Interviewer: The starting design is an 82-residue minibinder: MVRLSDDELAHVEAVGNKYFKPEDQGVKRRLARFLAAVNRGSEEARDELMDHVIDFEAAFADVPATPDVQRFFRNIMRAFFN

Its target is holo-acyl-carrier protein synthase from Mycoplasmatota: MNLGVDLVTISRFKNKNKEFIERLLSEEELVEFNKLDNEESKELFLARSWAIKEAIFKADNSYFKFNKINLIKINNEWNFKNFKISISHENDLLIAFVIKE

In silico complex, binder last:
């Protein structure tokens, strides 16, 4: 499909257990996640990762193994392989939009 | 939540039966629970479904991303649209 969009409710990621988090996040993302010191930042981190990875999956269904997708922020932009990624969030909603180039 | 058609449900079950290892009986039970929850359509089941999708991804860790497997996950993930 080459494009994907996903909308999530951030608070749905409250109180996710260790198994969920480890299957969602790459090893590098787990290191960054574990540095967070408050629940709102943790919820946002998980919601953002899910929304971007779901949008990537919609753009290319071969990317169904989310903990193999390592999202890296470079120059204030989220990056993974040949995807262009844009996110926005306000209140309890986060949207991710992805284009595969 | 989007309900799956009978053909989509049959495809999910067929792919699961084809690729789940004999020792992965827990994954088969989770798939059955997932399909029942999709059939109910309740919003409370949506959080449980999210956890099941992650477990399915782990069960396919060594399986190539063939068109059947991609279609399986496309059907599974549709339950989370809206």
């Amino acid at each position: 499909m080459n494009l994907g969009v996903d909308l999530v409710t951030i608070s749905r990621f409250k109180n996710k257990n260790k198994e969920f988090i480890e299957r969602l996040l790459s090893e590098e993302e787990l290191v960054e996640f574990n540095k967070l010191d408050n629940e709102e930042s943790k919820e946002l981190f998980l919601a953002r990762s899910w929304a971007i990875k779901e949008a990537i999956f919609k753009a290319d269904n071969s990317y169904f193994k989310f903990n193999k997708i390592n999202l890296i922020k470079i120059n204030n932009e989220w990056n993974f392989k040949n995807f262009k990624i844009s996110i926005s969030h306000e209140n309890d909603l986060l949207i991710a939009f992805v284009i595969k180039e | 939540m989007v309900r799956l058609s009978d053909d989509e449900l049959a495809h999910v079950e067929a792919v699961g039966n084809k690729y789940f290892k004999p020792e992965d009986q827990g994954v088969k039970r989770r798939l059955a629970r997932f399909l029942a929850a999709v059939n109910r359509g309740s919003e409370e089941a949506r959080d449980e479904l999210m956890d099941h999708v992650i477990d399915f991804e782990a069960a396919f860790a060594d399986v190539p991303a063939t068109p059947d497997v991609q279609r399986f996950f496309r059907n599974i993930m549709r339950a989370f649209f809206n």

How do the two sit together?

Designer: All structures and binding effects here are computed predictions, not measurements. The binder uses helices 3 and 4 and the loop between them. Its M50 and I54 lie against a hydrophobic patch around target F20 and W50, while its E57, F73 and M77 cover target F57, F64 and F66. Acidic residues on helix 3 form salt bridges with target R12, K16 and R23, and the loop backbone hydrogen-bonds to target K65.

Interviewer: What does the first step, E57Q in helix 3, do?

Designer: It gives a large predicted gain and becomes the current lead. Glutamate already rests against target F64 and F66, but glutamine also hydrogen-bonds to their backbone. Its amide can both donate and accept hydrogen bonds, and probably spares the cost of burying a charge between aromatic rings.

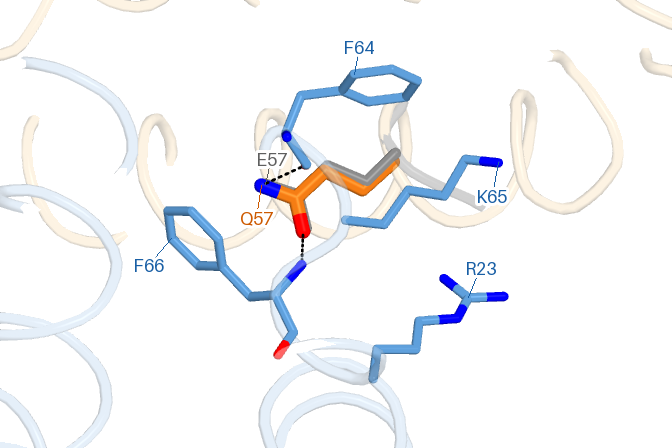
E57Q near target R23, F64, K65 and F66, with the old side chain gray, the new one orange and target residues blue. In every panel, a dashed line is a polar contact in that particular model; the text goes by what most predictions agree on, which may be fewer bonds.

Interviewer: And the same replacement elsewhere on that helix, E48Q?

Designer: Computed binding is about the same, so it is not kept. Neither side chain makes lasting contact with the target.

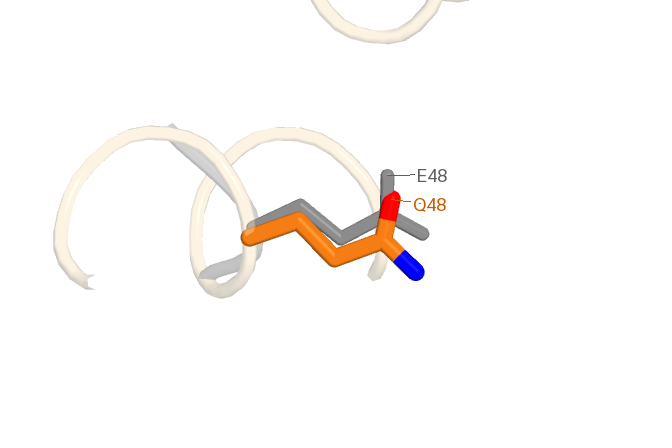
E48Q, with no target residue near enough to draw.

Interviewer: What about R46Y/Q57Y, both in helix 3?

Designer: The pair is predicted to bind much more weakly and is dropped. Y46 loses arginine's contact with target R12, and binder E43 loses its salt bridge there. Y57 reaches target E54 with a hydrogen bond but gives up those to the F64 and F66 backbone. Either replacement could be responsible.

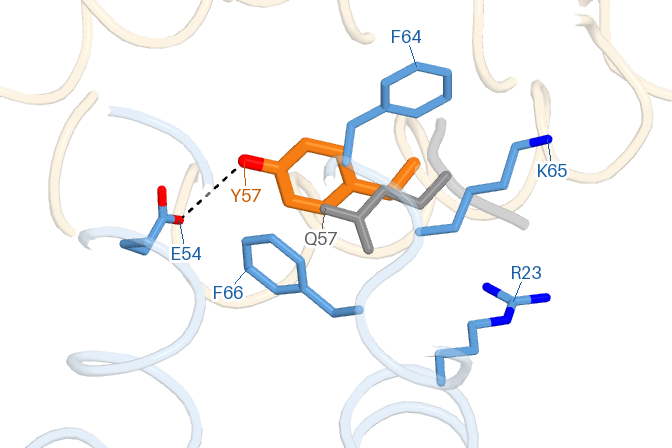
Q57Y beside target R23, E54, F64, K65 and F66.

Interviewer: How does I54L/M77H fare, with one replacement in each binding helix?

Designer: Computed binding goes up, and both join the current lead. L54 touches target F20, R23, L24 and W50, as isoleucine does. H77 retains methionine's contacts with target F57 and F66 and adds a hydrogen bond to E54, although binder D51 loses its salt bridge to K16. A polar ring plausibly suits this mixed aromatic and acidic site, but the step cannot separate the two replacements.

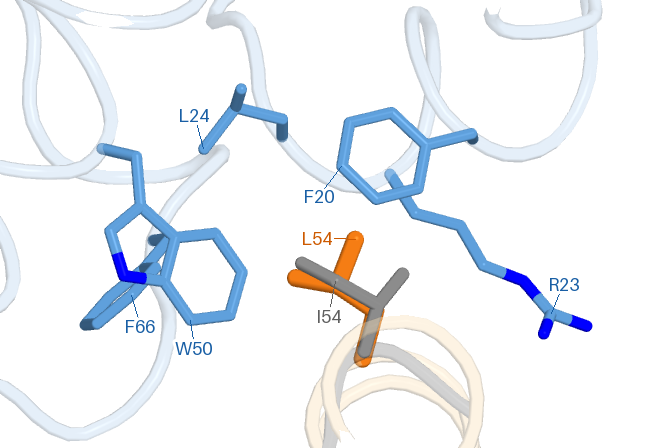
I54L among target F20, R23, L24, W50 and F66.

Interviewer: What happens with M50W in helix 3?

Designer: Predicted binding holds level, and methionine stays. Tryptophan extends the contacts to target K16, and binder D51 regains its salt bridge, but binder E43 and R46 let go of target R12. These changes may cancel.

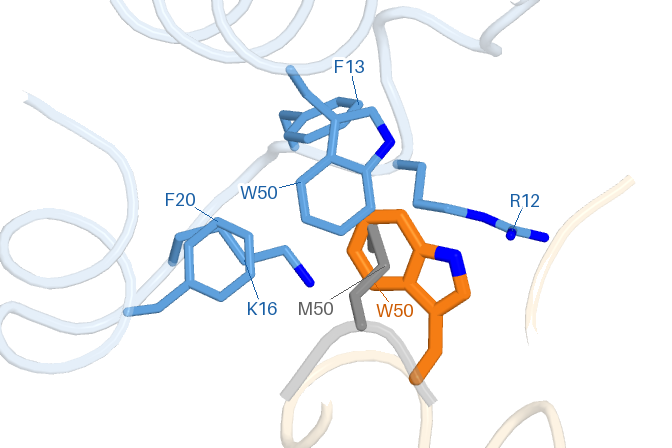
M50W with target R12, F13, K16, F20 and W50.

Interviewer: And V12I, over in helix 1?

Designer: It is computed to be neutral and is left out. Isoleucine adds a carbon at a position that does not engage the target in either form.

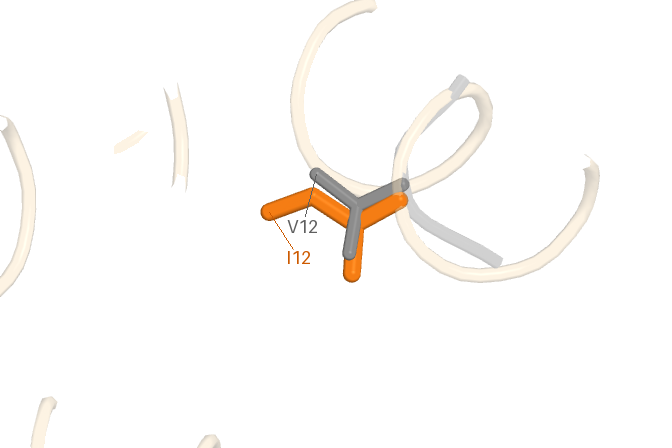
V12I, with no target residue within drawing range.

Interviewer: What comes of D47E/F81S, in helix 3 and the tail?

Designer: There is no appreciable predicted change, so neither is adopted. D47 forms salt bridges with target R12 and K16, whereas the longer glutamate only leans on R12. Serine loses the phenyl ring's contact with target K58. Those interactions appear dispensable here.

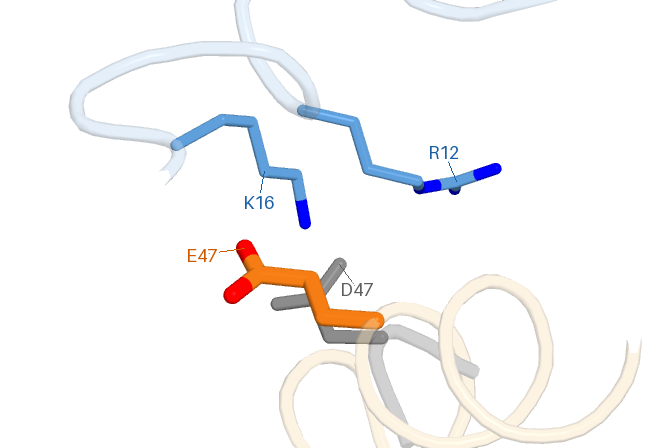
D47E next to target R12 and K16.

Interviewer: How about F73V in helix 4?

Designer: That is predicted to diminish binding sharply, so phenylalanine remains. Valine still touches target F57 and F64, but a small branched side chain probably fills the space against those rings poorly. It is also less suited to a helix.

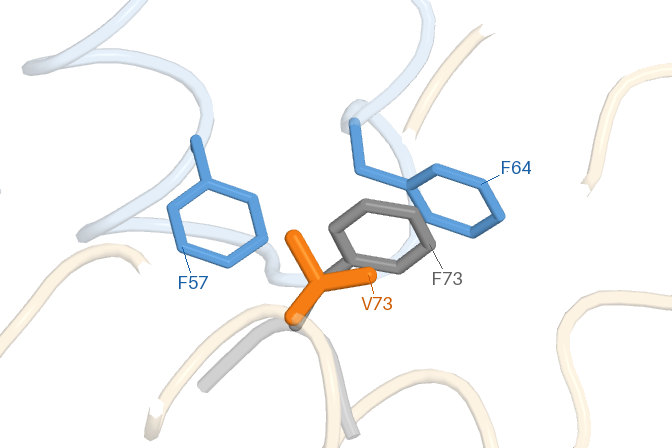
F73V against target F57 and F64.

Interviewer: What does D51L do in helix 3?

Designer: Computed binding hardly moves, and the current lead stands. Aspartate only grazes target F20, while leucine settles against it, but the added hydrophobic contact brings no evident benefit.

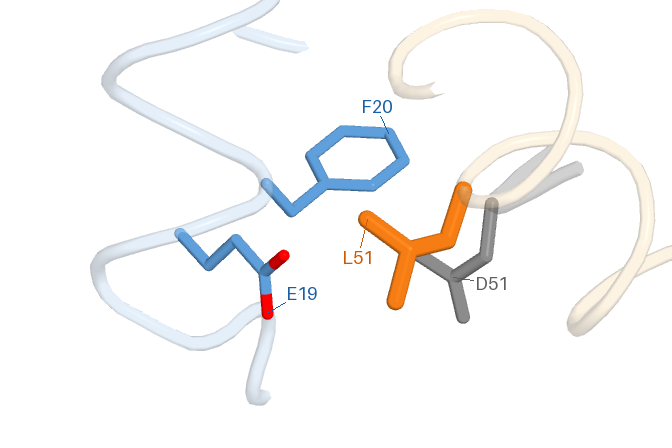
D51L near target E19 and F20.

Interviewer: And V63W/Q70S, in the connecting loop and helix 4?

Designer: It is a large predicted loss and is discarded. In the current lead, the V63 backbone hydrogen-bonds to target K65, and Q70 lies against target N61 and S62. The variant cannot be placed reliably on the target, so its contacts are unknown. Tryptophan's bulk might disturb the loop, or serine might be too short to support the fit.

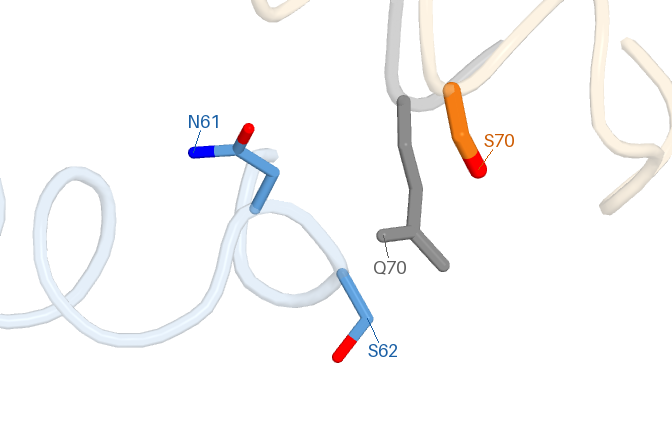
Q70S with target N61 and S62.

Interviewer: What about F56V in helix 3?

Designer: This design is predicted to bind far more tightly and becomes the current lead. Neither residue has a stable target contact. Elsewhere, binder D51 picks up target K16 and F20, while binder E43 and R46 lose target R12 and M50 loses F20. Those shifts do not readily explain the result, though a smaller side chain may let the binder's helices settle differently.

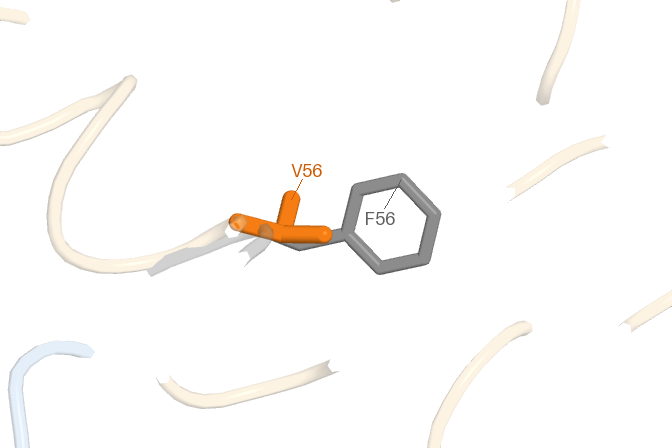
F56V, with no target residue close enough to appear.

Interviewer: Where does M50Q leave things?

Designer: Predicted binding is essentially unchanged, and the replacement is passed over. Glutamine touches target R12 and W50 just as methionine does, suggesting that a polar chain of similar length is enough.

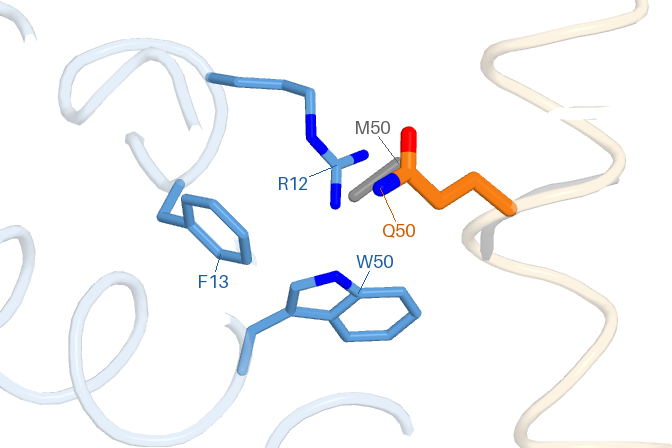
M50Q beside target R12, F13 and W50.

Interviewer: What is the result of F73M/F81Y?

Designer: The pair is computed to be neutral, so the current lead stays. M73 keeps the contacts with target F57 and F64, and may fill that space better than the shorter valine. Y81 stays on target K58 and adds a hydrogen bond to E54, without a net advantage for the pair.

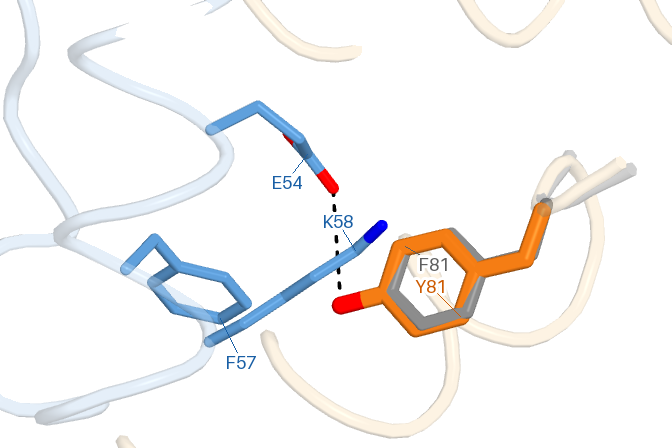
F81Y near target E54, F57 and K58.

Interviewer: And M50F/F81S?

Designer: Computed binding stays roughly where it is, and neither is carried forward. Phenylalanine at 50 adds target F13 to its contacts, while S81 loses K58 and only brushes E54. The effects could offset each other, though the earlier steps suggest both positions are simply tolerant.

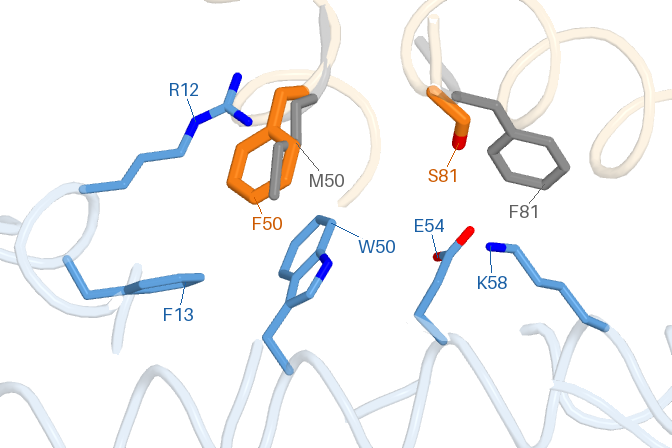
M50F/F81S with target R12, F13, W50, E54 and K58.

Interviewer: How does Q57F turn out?

Designer: It is computed to be strongly unfavorable, so glutamine is retained. The ring still meets target F64 and F66, but cannot hydrogen-bond to their backbone and no longer touches K65. Glutamate, tyrosine and phenylalanine all lack those bonds, which points to the amide as the important feature.

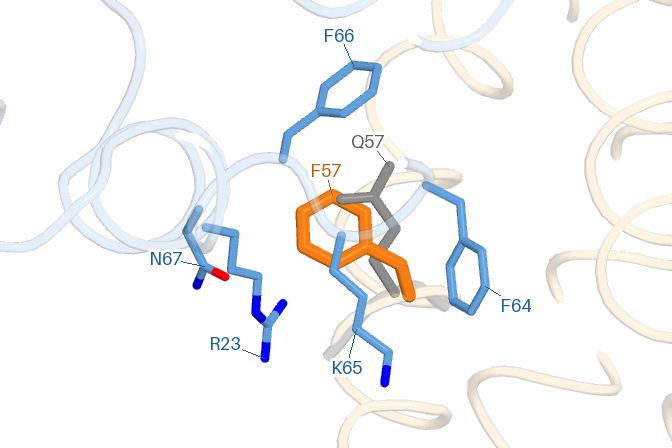
Q57F among target R23, F64, K65, F66 and N67.

Interviewer: What about H77M/N82Q, in helix 4 and at the chain's end?

Designer: Computed binding goes down, and the pair is set aside. Methionine keeps contact with target E54, F57 and F66 but loses the hydrogen bond to E54. Position 82 goes from no regular contact to skimming target L7. The lost bond is the likelier cause, although N82Q cannot be excluded.

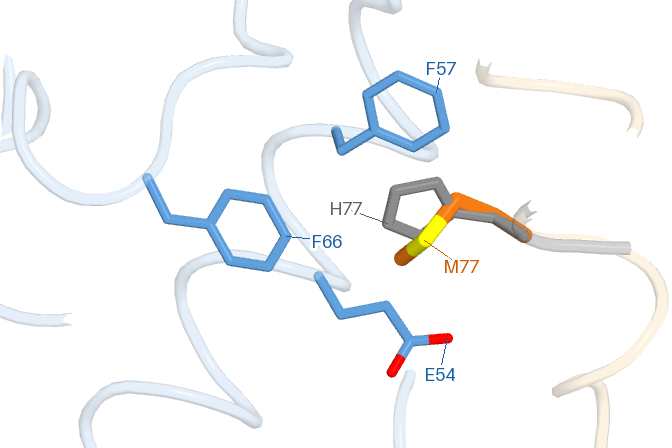
H77M against target E54, F57 and F66.

Interviewer: And D55N in helix 3?

Designer: It makes little predicted difference and is not taken up. The salt bridge to target R23 becomes a hydrogen bond, while the like-charge pairing with target E19 disappears. Less attraction may be balanced by less repulsion. Binder N82 also gains a hydrogen bond to the backbone of target L7.

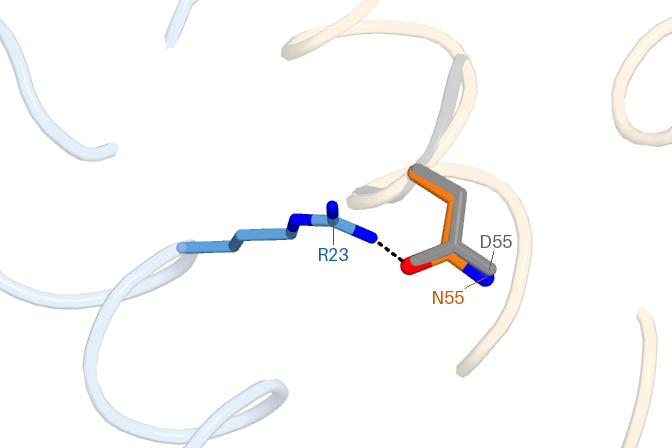
D55N beside target R23.

Interviewer: Which design comes out best overall?

Designer: The one carrying I54L/F56V/E57Q/M77H, which has a confidently modelled interface and is predicted to bind much more tightly than the start: MVRLSDDELAHVEAVGNKYFKPEDQGVKRRLARFLAAVNRGSEEARDELMDHVLDVQAAFADVPATPDVQRFFRNIHRAFFN

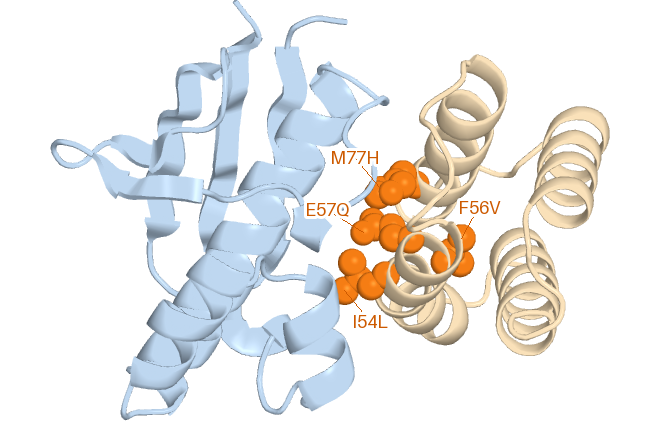
The final complex, with the target pale blue, the binder pale orange and the side chains that differ from the start as orange spheres.

Interviewer: So what does this target want from a binder?

Designer: The predictions favor hydrophobic cover for its aromatic surface, combined with well-placed hydrogen bonds. The clearest preference is glutamine at binder position 57, bonding to the backbone of target F64 and F66. Position 73 appears to need a large hydrophobic side chain against target F57 and F64. Leucine at 54, on the target's F20 and W50 patch, is favored together with histidine at 77, which reaches target E54. Valine is preferred to phenylalanine at 56, apparently for indirect reasons.

They argue against glutamate or aromatic rings at 57, valine at 73, and V63W/Q70S, where the binder meets the target loop from N61 to K65. Binder positions 47, 50, 51, 55 and 81 tolerate the replacements tried, and extra contacts there bring no predicted gain.